Editing a minibinder against Anoxynatronum thioredoxin

The target is thioredoxin from Anoxynatronum, a member of a family of small redox proteins.

Target sequence: MSLTEIHTMESLETVLQTEKRVLLYIGDADCAVCRSTKPRIQTMMKSYPLWAGVEASAQKTPDIAGQYLVFSIPAVLMFVEGKEIFRSARFLDFQQIQQVFQRQMMQEE

Starting minibinder, 69 residues: NILNYSEEIIELIRRIIRYEQFFHENIPDPHEIDEEFYAALAQASPEEQVEMLKKQLEKDEEIYEKYQQ

Predicted complex (target, then binder):
Amino acid sequence: MSLTEIHTMESLETVLQTEKRVLLYIGDADCAVCRSTKPRIQTMMKSYPLWAGVEASAQKTPDIAGQYLVFSIPAVLMFVEGKEIFRSARFLDFQQIQQVFQRQMMQEE
Amino acid sequence: NILNYSEEIIELIRRIIRYEQFFHENIPDPHEIDEEFYAALAQASPEEQVEMLKKQLEKDEEIYEKYQQ
Repeated sequence: MSLTEIHTMESLETVLQTEKRVLLYIGDADCAVCRSTKPRIQTMMKSYPLWAGVEASAQKTPDIAGQYLVFSIPAVLMFVEGKEIFRSARFLDFQQIQQVFQRQMMQEE
Repeated sequence: NILNYSEEIIELIRRIIRYEQFFHENIPDPHEIDEEFYAALAQASPEEQVEMLKKQLEKDEEIYEKYQQ
């Protein structure tokens, strides 16, 4: 249910190498928008159990944010086989995030 | 890696994120750092990346100061 916390670039790279489908949420505890958007992402992901969910703190791991060119939080990045296929930042587009989940599920059939 | 991870670059990134978070939470203008900046940053040398991040930080500082007025 919760997103797995990632604290280093090495850990993130390992997840991207070992999990076929990864959603990365980048945010922070002192971010008011993050407090409402993270639970929505967690709830949405309950319908897509093939996706691994991870989170990183932009303040504690700015190298992760920088590596993926994320300078506005909250951010959601979605990866398939280690390749970024979608992102949404600042004003998360939950409709498009849902559509990505649905398209990837249909393509796997 | 897209960015070189010098202590200077990491600190610049942290400061930009703090400003962008403040703008997102407090300013009704939907300003975002555009895709052209991200693409240029990915293509830049380490020295150019520092300069680009400094210019972005200066821009954010100007926005912040204007908002405080």

The site on the target includes a largely hydrophobic loop from Leu69 to Ile73 and the helix from Pro62 to Tyr68. Around them lie Ala58 and Gln59, the stretch from Asp30 to Val33, and Arg87, Arg90 and Phe91. All structures and binding outcomes here are computed, and none is measured. Each design is made from the baseline, the best design so far, and compared with it.

The variant with Ile17 to Asn and Glu20 to Leu is predicted to bind worse and is dropped. In the binder's first helix, Ile17 rests against target Ala58 and Phe71, while Glu20 only grazes the target. The variant cannot be placed reliably, so its contacts are unknown. A polar amide may suit that hydrophobic patch poorly, but the edits are not separated.

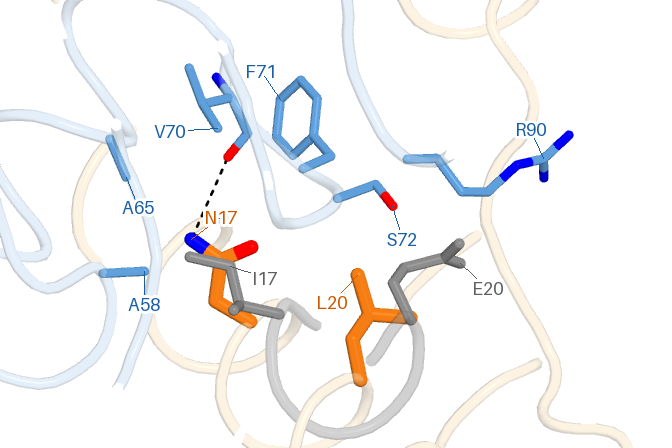
Ile17 to Asn and Glu20 to Leu, with old side chains in gray, new ones in orange, and target residues including Ala58, Phe71 and Arg90 in blue. Only one of the repeated predictions is pictured each time, with dashes for its possible hydrogen bonds; the text follows the consensus of the predictions, so the two can differ.

Bottom line on Ile13 to Phe: predicted binding is about the same, and the baseline stays. Either side chain at this first-helix position lies against target Gly66 and Phe71, so the larger ring finds no new partner. Nearby, the binder's N-terminus trades some contacts for others.

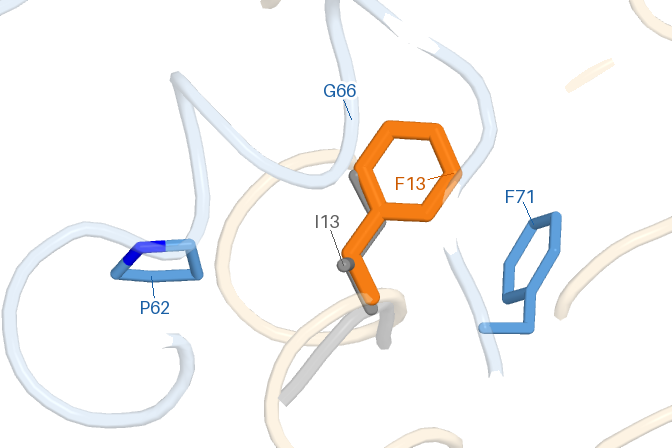
Ile13 to Phe beside target Pro62, Gly66 and Phe71.

For Asn1 to His with Ile2 to Val, the predicted outcome is essentially no change in affinity. In the N-terminal loop, His1 keeps the contact with target Gln67, reaches Met9 and hydrogen bonds to Glu13. Val2 exchanges target Leu69 for Gln67, while binder Tyr5 loses its hydrogen bond to that glutamine. The rearrangement brings no clear benefit, and neither edit is kept.

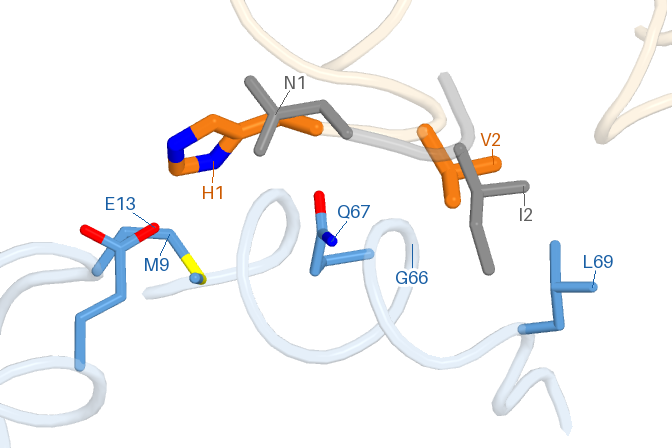
Asn1 to His and Ile2 to Val near target Met9, Glu13, Gln67 and Leu69.

Carrying Ser6 to Gln and Ile10 to Ser, the binder is greatly improved in predicted binding and becomes the baseline. Both positions lie early in the first helix. Ser6 has no consistent partner, whereas Gln6 brushes target Gly66 and Gln67. Ile10 presses on target Pro62, which Ser10 only skims. Binder Ile13 gains target Ala65 and Leu69, although binder Tyr5 loses its contacts. Less bulk at position 10 may let the helix settle better, but either edit could be responsible.

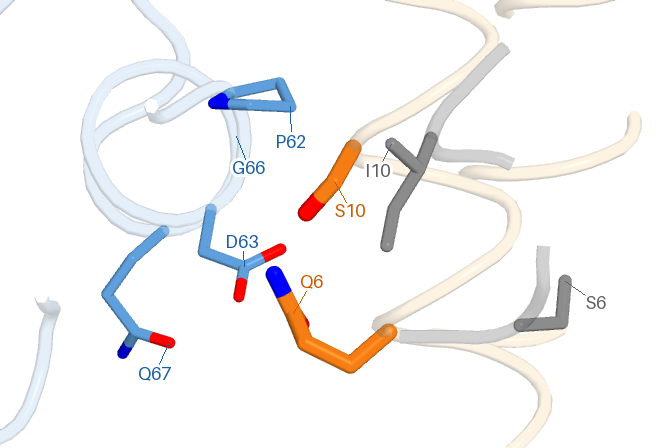
Ser6 to Gln and Ile10 to Ser facing target Pro62, Asp63, Gly66 and Gln67.

The variant with Ile9 to Leu and Ala42 to Gly is expected to bind far worse and is discarded. Position 9 loses its faint contact with target Gly66, and position 42, in the second helix, stays at the edge of target Leu69. Binder Ile13 gives up its newly gained contacts. Glycine tends to destabilize helices, so the damage may be indirect, though its share is unknown.

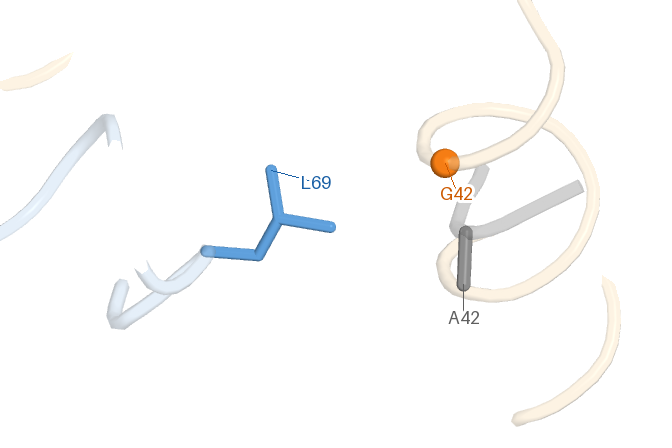
Ala42 to Gly next to target Leu69.

Bottom line on Ile13 to Leu with Glu20 to Ala: modelled binding is largely unaffected, and neither is carried forward. Leu13 retains target Gly66, Leu69 and Phe71 but loses Ala65. Ala20 meets target Ser72 and cannot form the salt bridge that Glu20 makes with target Arg90 in this baseline. New hydrogen bonds from binder Gln6 and Tyr38 may offset the losses.

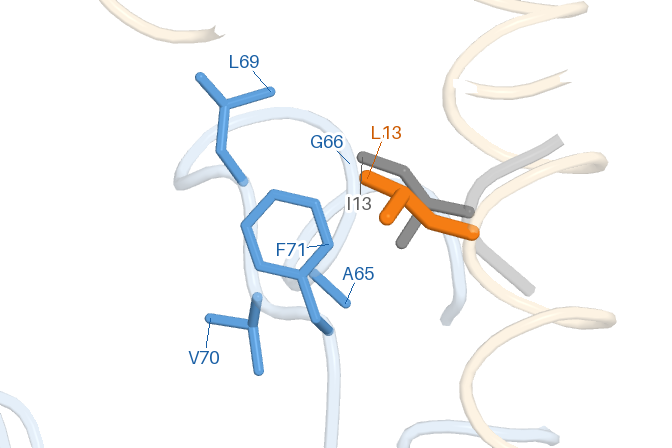
Ile13 to Leu among target Ala65, Gly66, Leu69 and Phe71.

For Phe37 to Leu, the prediction is a gain of affinity, and the edit joins the baseline. Phe37, in the second helix, has no stable contact with the target, whereas Leu37 sits against target Phe71. Binder Tyr38 also gains target Leu69 and Arg87, while binder Leu41 loses Leu69. The smaller hydrophobic side chain probably fits better around the target's ring.

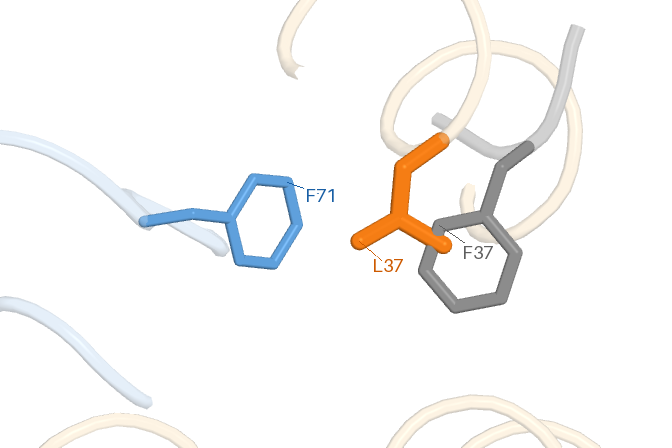
Phe37 to Leu beside target Phe71.

Carrying Ser10 to Trp, the binder is severely impaired in predicted binding, so Ser10 stays. The indole lies against target Pro62, Asp63 and Gly66, which serine hardly reaches. However, binder Arg14 loses its backbone hydrogen bond to target Gln59, and binder Leu53 leaves target Phe71. Together with the earlier isoleucine, this suggests that bulk here disturbs the fit elsewhere.

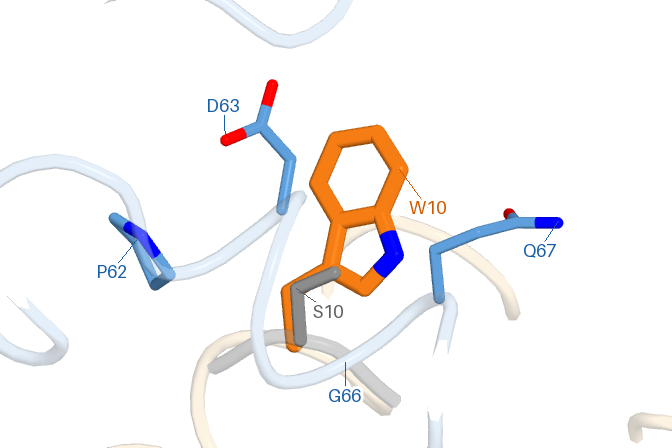
Ser10 to Trp facing target Pro62, Asp63 and Gly66.

The variant with His24 to Asp and Glu25 to Ile is predicted to bind worse and is set aside. Late in the first helix, His24 covers target Val33, Arg90 and Phe91. Asp24 forms a salt bridge with that arginine but gives up the hydrophobic partners. Ile25 cannot replace the hydrogen bond from Glu25 to the backbone of target Ala32, and binder Gln21 loses its hydrogen bonds to target Asp30. The new charge pair apparently does not cover these costs.

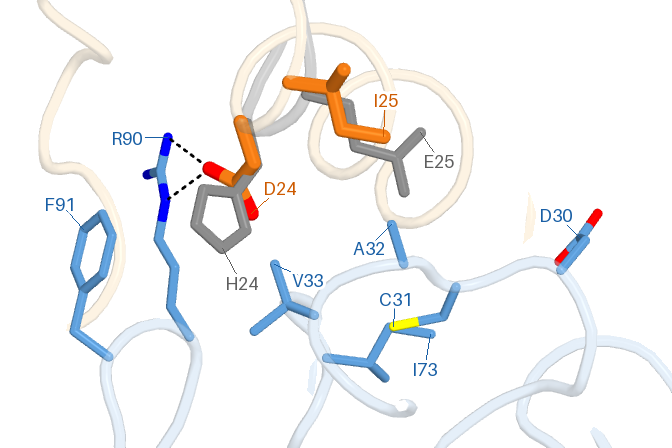
His24 to Asp and Glu25 to Ile near target Ala32, Val33, Arg90 and Phe91.

Bottom line on Glu25 to Leu with Asp29 to Tyr: poorer predicted binding, and the baseline holds. Leu25 loses the bond to target Ala32 and only grazes Val33. In the binder's loop, Asp29 pairs with target Arg90, whereas the uncharged Tyr29 finds no lasting partner. Binder Gln21 again releases target Asp30. Both edits remove polar contacts, so either may contribute.

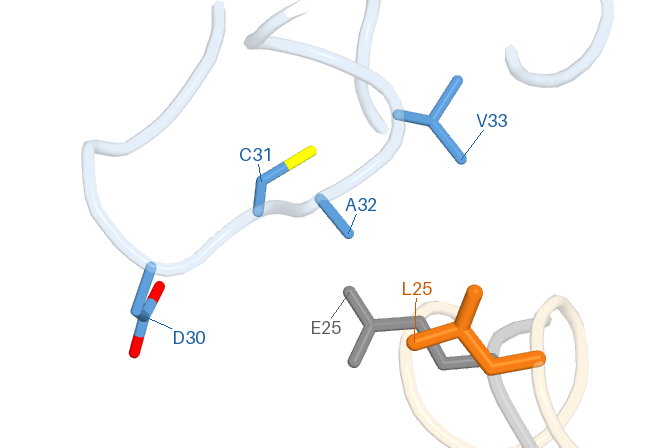
Edit Glu25 to Leu alongside target Asp30, Cys31, Ala32 and Val33.

For Ile9 to Phe with Leu37 to Val, the computed outcome is a large loss of affinity, and both are dropped. Phe9 meets target Gly66 more fully than Ile9 does, but Val37 loses target Phe71. Binder Ile13 also leaves target Leu69, and binder Tyr38 leaves target Arg87. Valine may be too short to do leucine's job, though its effect is not isolated.

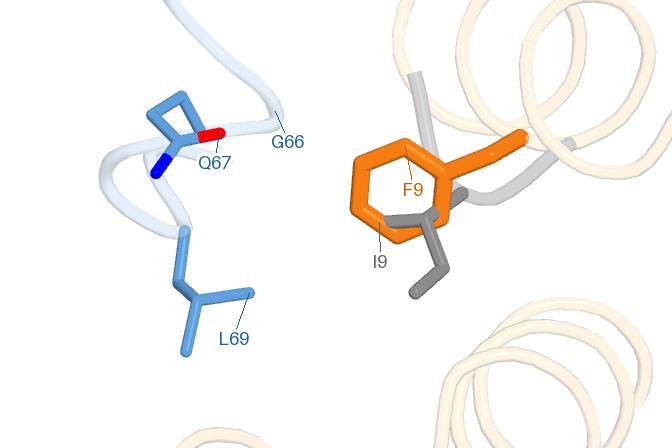
Ile9 to Phe near target Gly66, Gln67 and Leu69.

With Arg14 to Ser and Gln21 to Glu, the binder is expected to bind less well than the baseline, which stays. In the first helix, Arg14 hydrogen bonds to target Gln59 and lies along Pro62, while the short Ser14 keeps only a trace of the proline contact. Gln21 hydrogen bonds to the backbone and side chain of target Asp30, whereas Glu21 puts a negative charge beside that acid. Lost bonds and repulsion are both plausible causes.

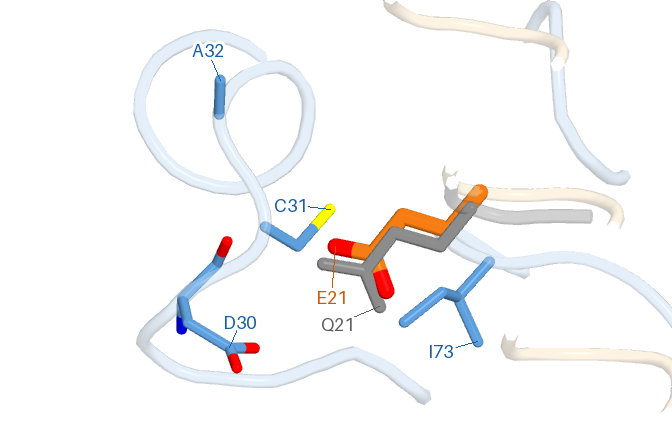
Gln21 to Glu beside target Asp30, Cys31 and Ile73.

The variant with Glu25 to Leu alone binds worse in the prediction and is not kept. The bond to the backbone of target Ala32 disappears, Leu25 finds no steady replacement, and binder Gln21 loses a hydrogen bond to target Asp30. This edit is thus enough for a loss without Asp29 to Tyr, probably because the site favors a hydrogen bond acceptor.

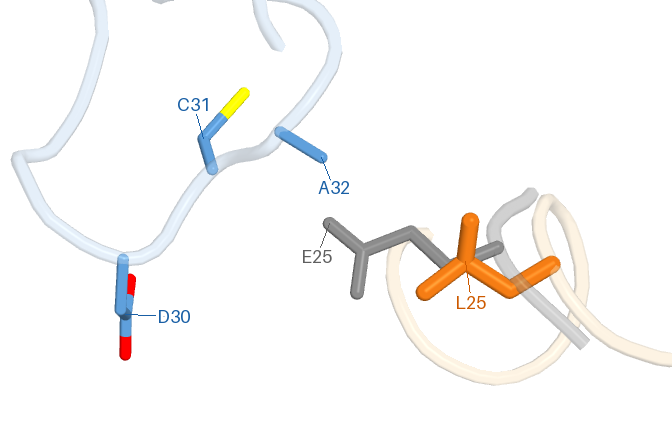
Glu25 to Leu near target Asp30, Cys31 and Ala32.

Bottom line on Glu20 to Arg: computed binding is about level, so Glu20 remains. The salt bridge to target Arg90 goes, and Arg20 merely skims target Phe71 and Ser72, while binder Pro30 comes against Arg90. As with alanine here, the glutamate's salt bridge seems replaceable.

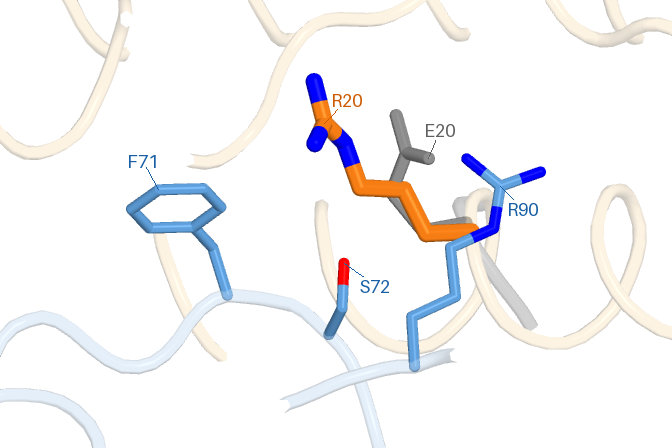
Glu20 to Arg near target Phe71, Ser72 and Arg90.

For Glu20 to Asp with Gln49 to Arg, the predicted outcome is higher affinity, and both enter the baseline. Asp20 keeps the salt bridge with target Arg90 and adds close contact and a hydrogen bond with Ser72. Binder Asp34 also pairs with that arginine, while binder Leu53 loses target Phe71. Position 49, in the third helix, only brushes target Leu69 before and after. The contacts point to the shorter acid, but a contribution from Arg49 cannot be excluded.

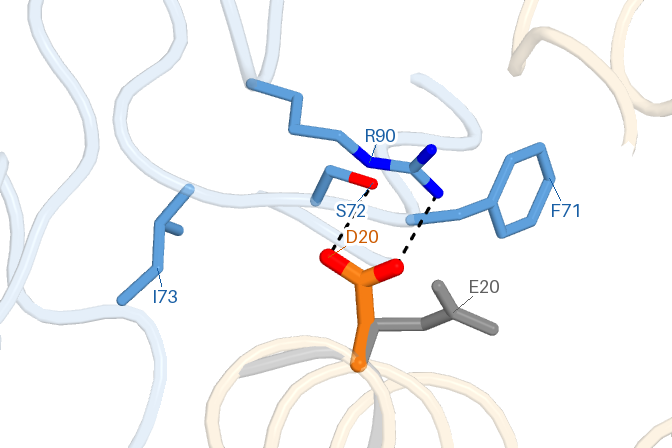
Glu20 to Asp among target Phe71, Ser72, Ile73 and Arg90.

Carrying Arg14 to Trp and Leu37 to Val, the binder falls far below the baseline in predicted binding, and neither edit is kept. Trp14 lies against target Ala58 and Gln59 but lacks arginine's hydrogen bonds to the latter. Binder Ile17 loses target Ala58, and binder Arg18 loses its salt bridge with target Asp30. Val37 again fails to reach target Phe71. Both designs with this valine fare much worse, though each carries another edit.

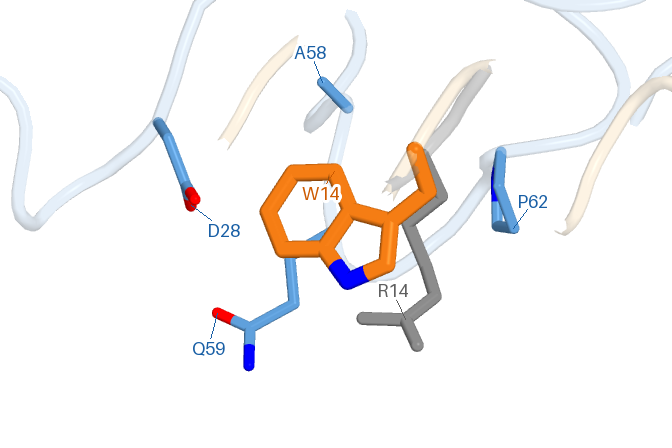
Arg14 to Trp beside target Ala58, Gln59 and Pro62.

The variant with His24 to Met, Leu41 to Val and Ala42 to Lys is predicted to bind better and becomes the baseline. Position 24 shifts from target Phe91 to Arg90, whose long side chain may suit flexible, nonpolar methionine. In the second helix, Val41 keeps target Phe71 and adds Leu69, which Lys42, like alanine, scarcely meets. Binder Pro30 gains a backbone hydrogen bond to target Arg90 as binder Asp34 loses its salt bridge, and binder Leu53 returns to target Phe71. The gain cannot be assigned to any one edit.

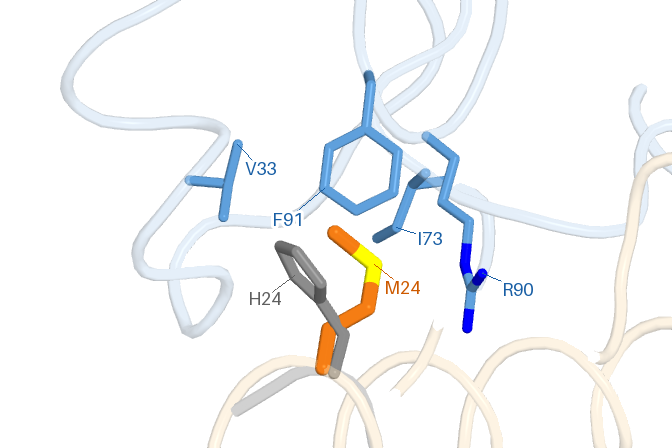
His24 to Met near target Val33, Arg90 and Phe91.

This last design is the best overall, with a confidently modelled interface and far better predicted binding than the start. Its new residues are Gln6, Ser10, Asp20, Met24, Leu37, Val41, Lys42 and Arg49.

Final sequence: NILNYQEEISELIRRIIRYDQFFMENIPDPHEIDEELYAAVKQASPEERVEMLKKQLEKDEEIYEKYQQ

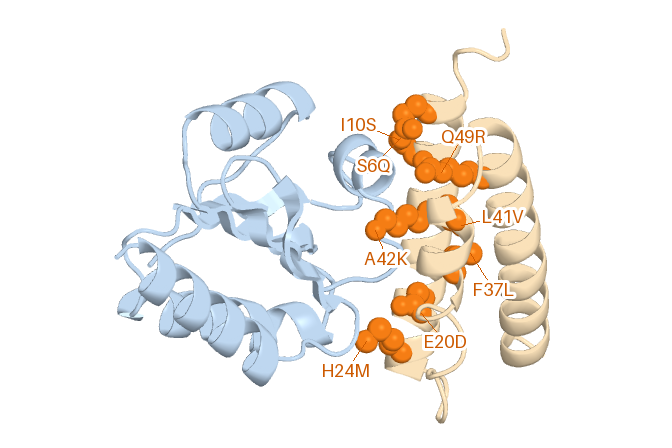
The final complex, with the target in pale blue, the binder in pale orange and side chains that differ from the start as orange spheres.

The predictions favor a binder that surrounds target Phe71 and nearby Leu69 with hydrophobic side chains, here Ile13, Ile17, Leu37, Tyr38, Val41 and Leu53. Leucine at 37 has the clearest support, while position 13 accepts other hydrophobic residues. Facing the target helix, the predictions prefer a small serine at 10, paired with Gln6.

Around that core, they favor matched polar groups: binder Arg14 for target Gln59, binder Arg18 and Gln21 for target Asp30, and binder Glu25 for the backbone of target Ala32. Binder Asp20 links target Ser72 and Arg90, and binder Met24 lies along that arginine, though both arrive with other edits. The predictions argue against a bulky residue at 10 and a hydrophobic one at 25. Less certainly, since the evidence comes from combined edits, they also discourage replacing Ile9 or Arg14, a polar residue at 17, an acid at 21, valine at 37 and glycine at 42.